The surface that this antibody Fv covered on 2-phospho-L-lactate guanylyltransferase from Actinomycetes consisted mostly of β-strands. They presented a tyrosine among nonpolar side chains, while an adjoining loop offered a pair of aspartates.

Target sequence: MQGTVYTFETDSREGVVLLDDGSPVPFDAAAFDAGGMRFLRPGQRVRMTLDPAGGRVVLVTLHTLPDPLR

Starting design: VH: QVQLVQSGAEVKKPGSSVKVSCKASGYTLINLRISWVRQAPGQGLEYLGIIHLDTGVTNYNEKFKGRVTITADKSTSTAYMELSSLRSEDTAVYYCARFSFDEDGTPNPFDVWGQGTMVTVSS VL: DVVMTQSPLSLPVTLGQPASISCRSSQSLNALAGATLLYWFQQRPGQSPRRLIYEVSKRDSGVPDRFSGSGSGTDFTLKISRVEAEDVGVYYCMQRTIGPPTFGQGTKLEIK

Structure prediction before any mutation:
Amino acid sequence: MQGTVYTFETDSREGVVLLDDGSPVPFDAAAFDAGGMRFLRPGQRVRMTLDPAGGRVVLVTLHTLPDPLR
Amino acid sequence: QVQLVQSGAEVKKPGSSVKVSCKASGYTLINLRISWVRQAPGQGLEYLGIIHLDTGVTNYNEKFKGRVTITADKSTSTAYMELSSLRSEDTAVYYCARFSFDEDGTPNPFDVWGQGTMVTVSS
Amino acid sequence: DVVMTQSPLSLPVTLGQPASISCRSSQSLNALAGATLLYWFQQRPGQSPRRLIYEVSKRDSGVPDRFSGSGSGTDFTLKISRVEAEDVGVYYCMQRTIGPPTFGQGTKLEIK
């Protein structure tokens, strides 16, 4: 699933992603670290993987960034 | 000036449909989402649904699922809300409201509302 | 869905006096790391809603500093330190921390 980074806390490596339907989804340091990135910024487009039960984010990483809308 | 411009007022008969447009304007509209909210005369605000203009992904208030359809034209930055099988209790002002991110990625949730579109449903 | 309950629903206030509007959620809104997505809107007579406060306590640009927001968990408050004539209207809280956006019933502020 895809969304847009709303917040990212550098020290804790936690944050929130807004899905395209506007739903906020939290992620923790483990999910961030699994994505292999150094940090995230608000406005970046990301993809996420949920655990099989669909309740917890286990991976967050950059999706291929689109061109800015113009 | 208004940054979300909606289509004009509509008078409709019960059982018909109405389609309201909401054109977003501005310099940069990254990850633009348009929500639809209505307000019956003298009443509070009621959420209808949302669309992401780039992906077309929608979510609807369950109360209106099956009667509301939200679409978008990315090329014109315009969202549309269509409400079918109209009833007299659907008489309301229909608003659009946006959520976008600035060029530097700063989120701007619900910062702009359209001027509203009065829809009157009567015999 | 999260139910947002405002009180009072009608708030007559003398000019220059403080006003306080409560908004209570049916679930704690502390669920998100780094953000509680709780908002306050003002709707002046005959106008569209206008955002005043975002993320509990942050004022939008152009909003006078006599408006302040506070709260956490299930309890949130909008305060106006000194009510002015231009403050007449209906005030709504809204959450989008959990599930779909949901609004309070509105609080009508009137000058007595």
């Amino acid at each position: 699933m895809q969304g847009t980074v709303y917040t990212f806390e550098t020290d804790s490596r936690e944050g929130v992603v807004l899905l395209d339907d506007g739903s906020p989804v939290p992620f923790d340091a483990a999910a961030f670290d699994a994505g292999g990135m150094r940090f995230l910024r608000p406005g970046q487009r990301v993809r996420m993987t949920l655990d099989p039960a669909g309740g917890r984010v286990v991976l967050v990483t950059l999706h291929t960034l689109p061109d800015p809308l113009r | 000036q208004v940054q979300l411009v909606q289509s004009g007022a509509e008078v409709k008969k019960p059982g018909s449909s109405v389609k309201v447009s909401c054109k977003a304007s501005g310099y940069t509209l990254i990850n633009l989402r348009i929500s639809w909210v209505r307000q019956a005369p003298g009443q509070g605000l009621e959420y209808l649904g949302i669309i992401h203009l780039d992906t077309g992904v929608t979510n609807y208030n369950e109360k209106f699922k099956g009667r509301v359809t939200i679409t978008a034209d990315k090329s014109t930055s315009t969202a549309y809300m269509e409400l079918s099988s109209l009833r007299s209790e659907d008489t309301a002002v229909y608003y659009c409201a946006r959520f976008s991110f600035d060029e530097d990625g700063t989120p701007n949730p619900f910062d702009v509302w359209g001027q509203g579109t009065m829809v009157t449903v009567s015999s | 869905d999260v139910v947002m309950t405002q009180s009072p629903l009608s708030l007559p206030v003398t000019l220059g006096q403080p006003a306080s509007i409560s908004c209570r959620s049916s679930q704690s809104l502390n669920a998100l790391a780094g953000a509680t997505l709780l908002y306050w809107f003002q709707q002046r007579p005959g106008q569209s809603p206008r955002r005043l406060i975002y993320e509990v306590s942050k004022r939008d640009s152009g909003v006078p500093d006599r408006f302040s927001g506070s709260g956490s968990g299930t309890d949130f408050t909008l305060k106006i330190s000194r009510v002015e004539a231009e403050d007449v209207g209906v005030y709504y809280c809204m959450q989008r921390t959990i599930g779909p956006p949901t609004f309070g019933q509105g609080t009508k502020l009137e000058i007595k």

All structures and effects on binding described here were computed by a predictive model, and none was measured at the bench. Residues are numbered sequentially along each chain, not by an antibody scheme.

In the starting model, CDR-H3, CDR-L1 and CDR-L2 gathered around target Y6, and CDR-H2 covered target D20 and D21. Each step was made from, and compared with, the best design so far, called the template.

## Step 1: light-chain L37F

Light-chain L37F was predicted to be deleterious. The CDR-L1 leucine had rested against target Y6 and P24, and with phenylalanine the complex could not be modelled reliably. The rigid ring may have lacked room among the neighbouring side chains of this template.

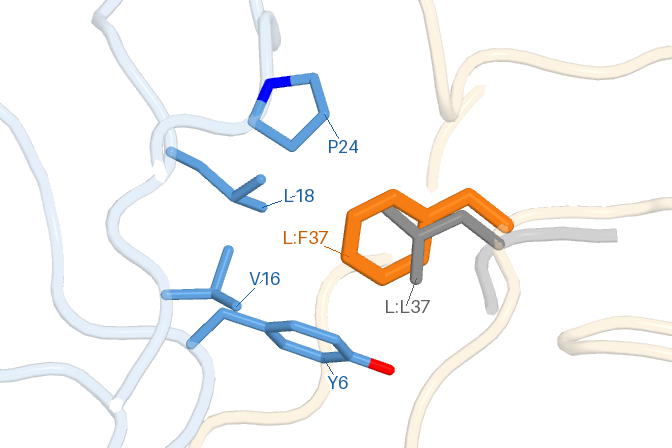
Light-chain L37F near target Y6, V16, L18 and P24, with the old side chain gray, the new one orange and target residues blue. Each close-up shows one of several predicted models, with close polar atoms joined by dashes; only those that persist from model to model count as bonds in the text.

## Step 2: heavy-chain G105V + light-chain R96Y

Together, heavy-chain G105V + light-chain R96Y were predicted to be deleterious. The CDR-H3 glycine had grazed target P42 and G43, and the CDR-L3 arginine had hydrogen-bonded to the backbone of target G22. The variant's placement was uncertain, and neither mutation could be blamed separately.

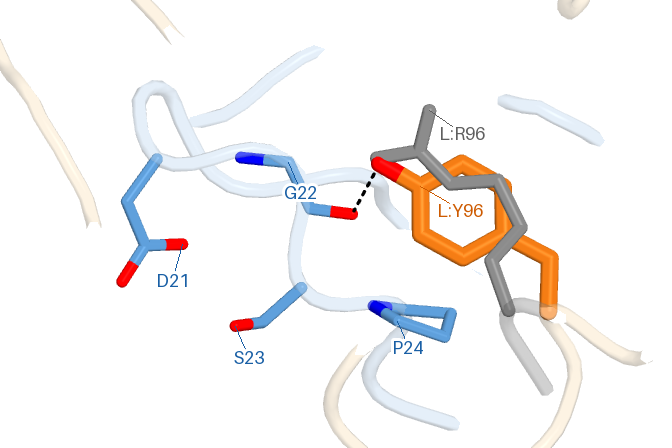
Light-chain R96Y beside target D21, G22, S23 and P24.

## Step 3: heavy-chain F99D

The prediction for heavy-chain F99D was strongly deleterious. The CDR-H3 phenylalanine had lain against target Y6 and L18, and no dependable pose emerged without it. Aspartate probably both removed nonpolar surface and put a charge where shedding water was costly.

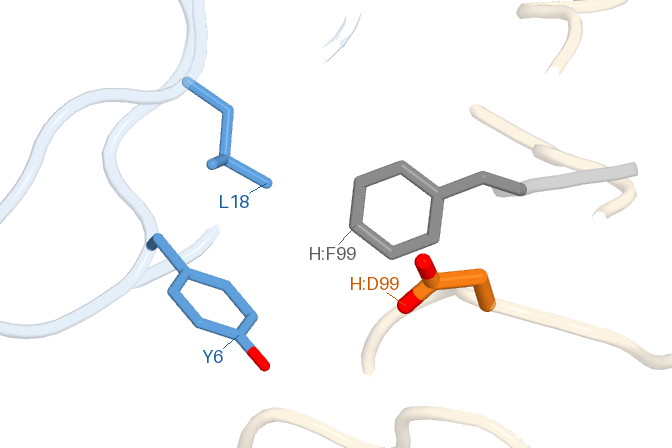
Heavy-chain F99D with target Y6 and L18.

## Step 4: light-chain L37Y

Light-chain L37Y was predicted to be strongly deleterious. Leucine's packing on target Y6 and P24 again gave way to an uncertain complex. Tyrosine fared worse than phenylalanine, perhaps because it added to the ring's bulk a hydroxyl needing a polar partner.

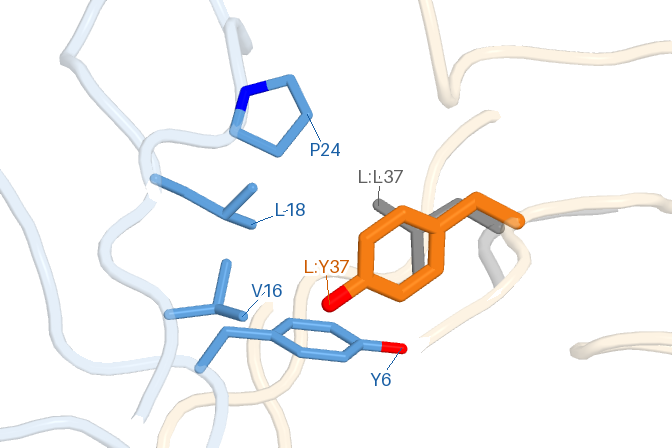
Light-chain L37Y laid onto the earlier pose, with target Y6, V16, L18 and P24.

## Step 5: light-chain E55L

A deleterious effect was predicted for light-chain E55L. The CDR-L2 glutamate had both touched target Y6 and hydrogen-bonded to it, whereas the leucine variant could not be placed with confidence. Leucine's side chain cannot accept a hydrogen bond, which suggested that this tyrosine needed a polar partner as well as nonpolar cover.

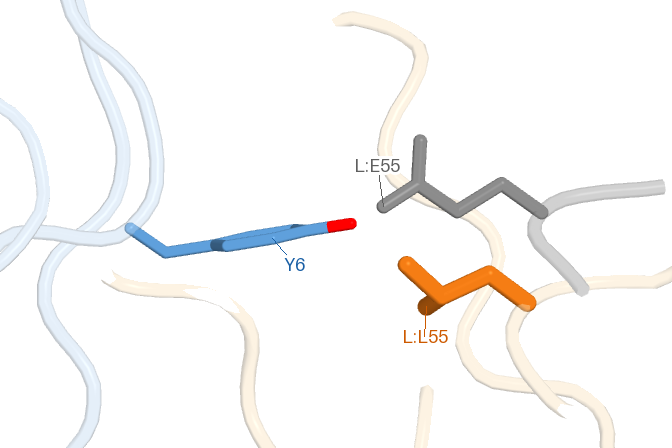
Light-chain E55L next to target Y6.

## Step 6: heavy-chain P107V

Heavy-chain P107V was predicted to be deleterious. The CDR-H3 proline had leaned on target Y6, and valine left the binding mode unresolved. Since both residues are small and nonpolar, proline's restraint of the loop backbone may have been what mattered.

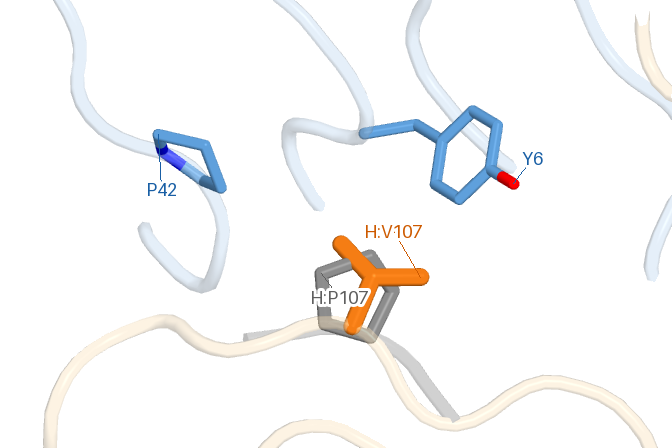
Heavy-chain P107V with target Y6 and P42.

## Step 7: light-chain A35V

Light-chain A35V was predicted to be beneficial, and the variant became the template. The CDR-L1 alanine had only brushed target Y6 and T7, while valine packed against target V16. Its extra methyl groups plausibly closed a gap over this nonpolar strand surface.

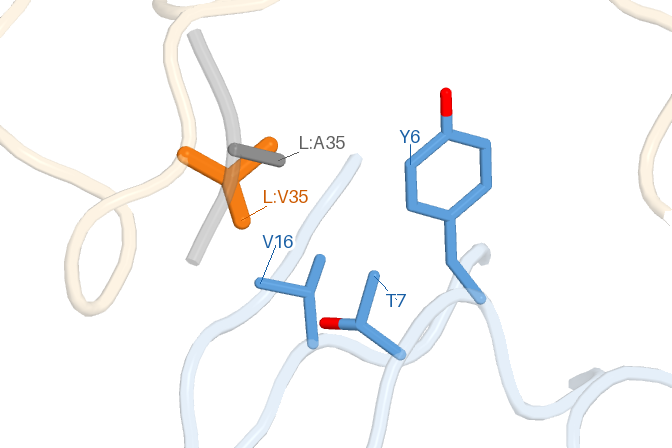
Light-chain A35V among target Y6, T7 and V16.

## Step 8: light-chain A31I

Predicted to be neutral, light-chain A31I was not carried forward. Alanine and isoleucine alike made only glancing contact with target P26 from CDR-L1. Added nonpolar bulk apparently offered little when it reached no new target surface.

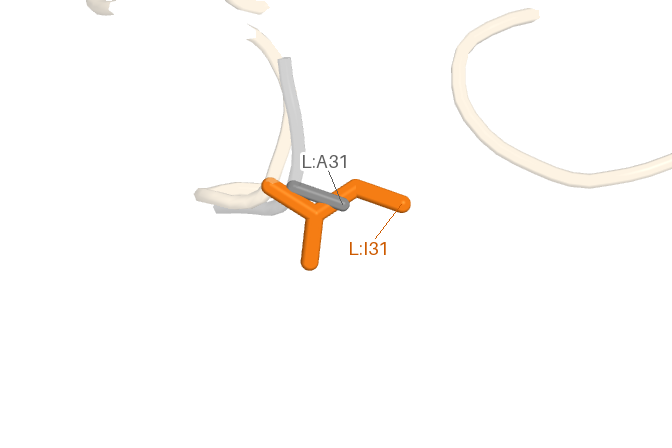
Light-chain A31I, with no target residue close enough to be drawn.

## Step 9: light-chain L32H

Light-chain L32H was predicted to be strongly deleterious. In the template, this CDR-L1 leucine sat against target P24 and P26, but histidine yielded no trustworthy complex. A flat, polar imidazole was probably a poor match for the nonpolar proline rings.

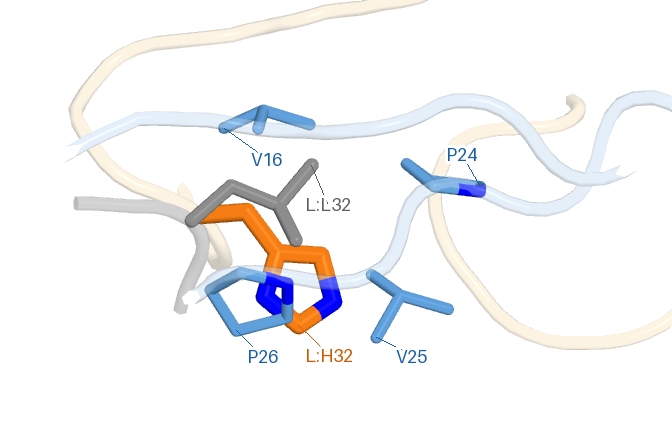
Light-chain L32H near target V16, P24, V25 and P26.

## Step 10: light-chain L32R

For light-chain L32R, the prediction was deleterious. Arginine kept the contact with target P26 but lost that with P24. Elsewhere, heavy-chain R33 gained a hydrogen bond to the target D20 backbone and heavy-chain I50 met target D21, without making up the difference. Arginine's flexible hydrocarbon stem may have imitated leucine better than histidine could.

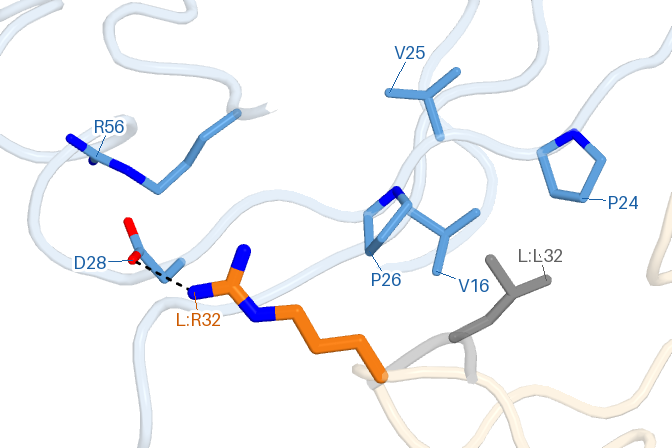
Light-chain L32R with target V16, P24, P26, D28 and R56.

## Step 11: heavy-chain R33W

Heavy-chain R33W was predicted to be strongly deleterious. Although near the like charge of target R45, this CDR-H1 arginine had formed a salt bridge with target D20, hydrogen-bonded to the backbone of target L18 and L19, and packed on L18. The tryptophan variant had no reliable pose, presumably because a bulky, uncharged ring could not reproduce that polar network.

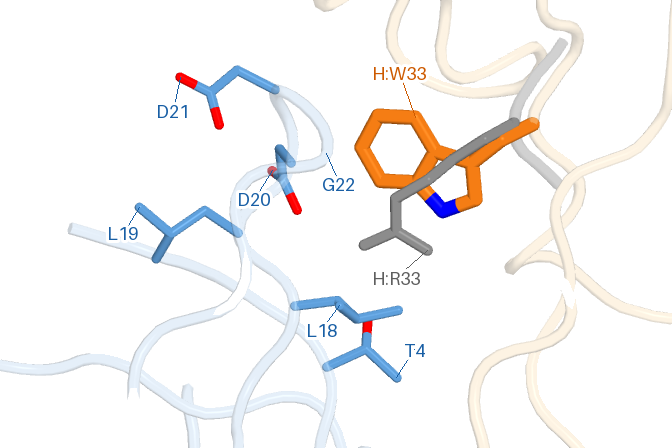
Heavy-chain R33W laid onto the earlier pose, with target T4 and L18 through G22.

## Step 12: heavy-chain N59Y

A strongly deleterious effect was predicted for heavy-chain N59Y. The CDR-H2 asparagine had touched target D21 and hydrogen-bonded to it, and with tyrosine the docking became uncertain. The much longer side chain may have crowded the acidic loop.

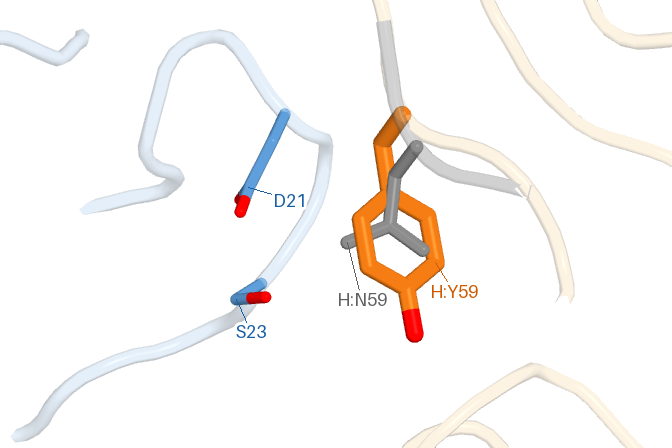
Heavy-chain N59Y laid onto the earlier pose, beside target D21 and S23.

## Step 13: heavy-chain P109L

Heavy-chain P109L was predicted to be strongly beneficial, and it joined light-chain A35V in the template. The CDR-H3 proline had scarcely reached target Y6, whereas leucine settled against both Y6 and L18, probably filling out the hydrophobic centre of the interface.

Other contacts adjusted too. Heavy-chain R33 gained packing on target D20 and a hydrogen bond to its backbone, and heavy-chain I50 gained contact with target D21. Heavy-chain N59 lost its hydrogen bond to target D21 and heavy-chain F99 its contact with target Y6, so neither interaction appeared indispensable.

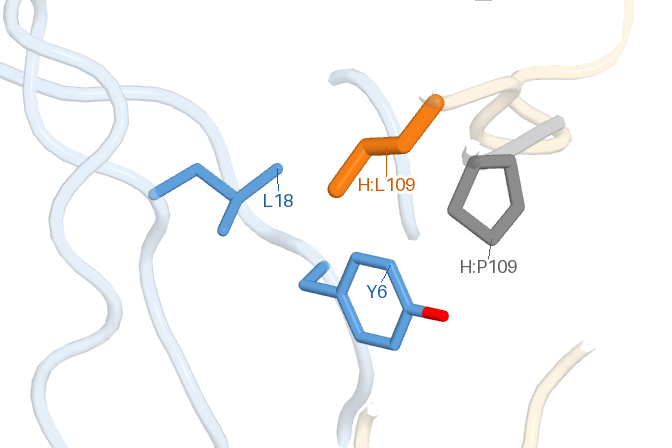
Heavy-chain P109L with target Y6 and L18.

## Step 14: heavy-chain H52F

The prediction for heavy-chain H52F was strongly deleterious. Both rings packed on target D20 from CDR-H2, so the local contact alone did not explain it. Heavy-chain R33, however, lost its packing on target D20 and its hydrogen bond to the target L18 backbone, while gaining one to target T4. Heavy-chain I50 left target D21, and heavy-chain F101 reached target Y6. A wholly nonpolar ring beside the aspartate may have unsettled the fit around the loop.

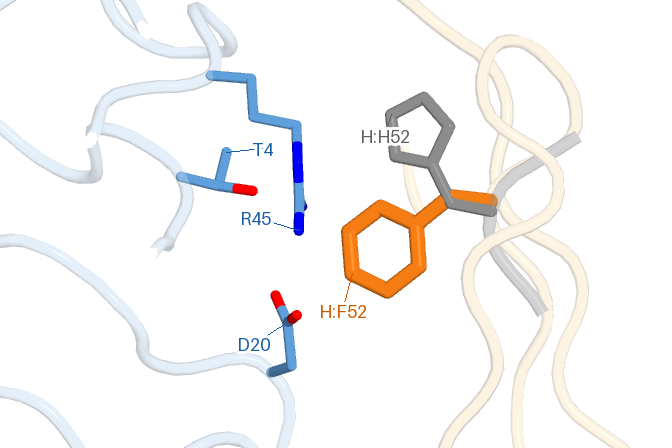
Heavy-chain H52F near target T4, D20 and R45, with the old binder laid onto the new pose.

## Step 15: heavy-chain S100A + light-chain R96T

The pair heavy-chain S100A + light-chain R96T was predicted to be deleterious. Heavy-chain position 100, in CDR-H3, had no consistent target contact before or after. The light-chain threonine kept the hydrogen bond to the target G22 backbone, packed on that glycine and added a backbone-to-backbone hydrogen bond with target S23.

However, the pose moved, and heavy-chain R33 lost its hydrogen bonds to the backbone of target L18, L19 and D20. That loss may have outweighed new contacts from heavy-chain N31, R33 and F101 to target G43, T4 and Y6, respectively. Neither mutation was tested alone.

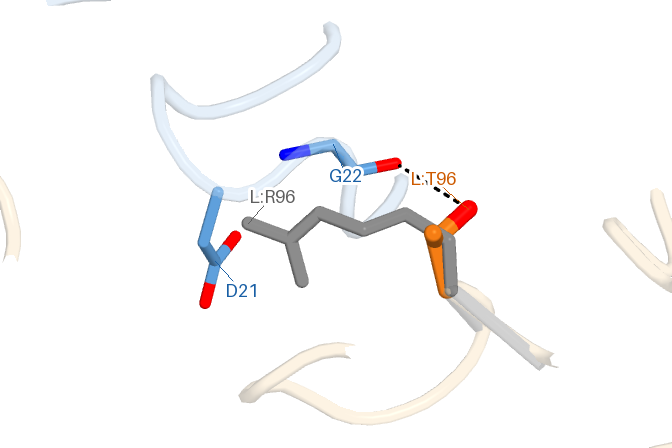
Light-chain R96T near target D21 and G22, with the old binder laid onto the new pose.

## Step 16: light-chain L37F + R96G

Light-chain L37F + R96G was predicted to be beneficial, and both mutations entered the template. Phenylalanine kept leucine's contacts with target Y6 and P24 and extended to V16 and L18. Glycine gave up arginine's hydrogen bond to target G22 and only skimmed target P24.

L37F alone had been deleterious in the step 1 prediction, so removing the arginine may have made room for the ring. But the template had also acquired light-chain A35V and heavy-chain P109L since then, and R96G was never tried alone, so the credit could not be assigned.

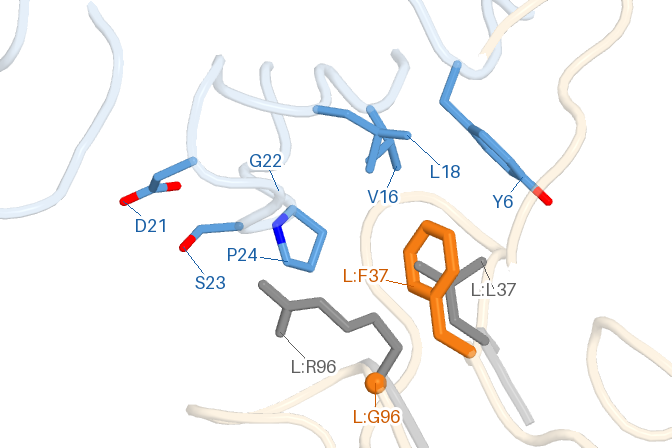
Light-chain L37F + R96G with target Y6, V16, L18 and D21 through P24.

## What the predictions favored

The best design carried heavy-chain P109L and light-chain A35V + L37F + R96G. It was predicted to be far better than the start, with a confidently modelled interface.

Final design: VH: QVQLVQSGAEVKKPGSSVKVSCKASGYTLINLRISWVRQAPGQGLEYLGIIHLDTGVTNYNEKFKGRVTITADKSTSTAYMELSSLRSEDTAVYYCARFSFDEDGTPNLFDVWGQGTMVTVSS VL: DVVMTQSPLSLPVTLGQPASISCRSSQSLNALAGVTFLYWFQQRPGQSPRRLIYEVSKRDSGVPDRFSGSGSGTDFTLKISRVEAEDVGVYYCMQGTIGPPTFGQGTKLEIK

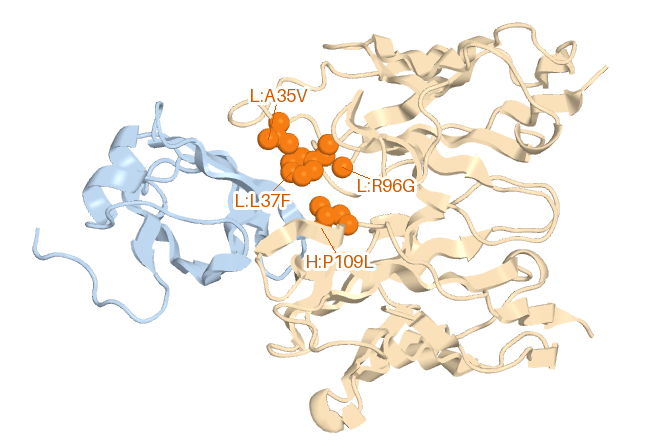
The whole final complex, with the target pale blue, the binder pale orange and side chains that differ from the start as orange spheres.

Over target Y6, V16 and L18, the predictions favored close nonpolar cover, supplied by heavy-chain F99, F101, P107 and L109 and light-chain V35 and F37. They also favored a hydrogen-bond acceptor for target Y6 at light-chain E55, and an aliphatic side chain against target P24 and P26 at light-chain L32. At the acidic loop, they preferred heavy-chain R33, which paired with target D20 and the nearby backbone, supported by the modestly sized polar heavy-chain H52 and N59.

They disfavored polar or charged replacements at heavy-chain 99 and light-chain 32, and larger or less polar aromatic residues at heavy-chain 33, 52 and 59. Added bulk helped where it reached nonpolar target surface and apparently had room, and a ring at light-chain 37 was favored only in the design that also had glycine at light-chain 96.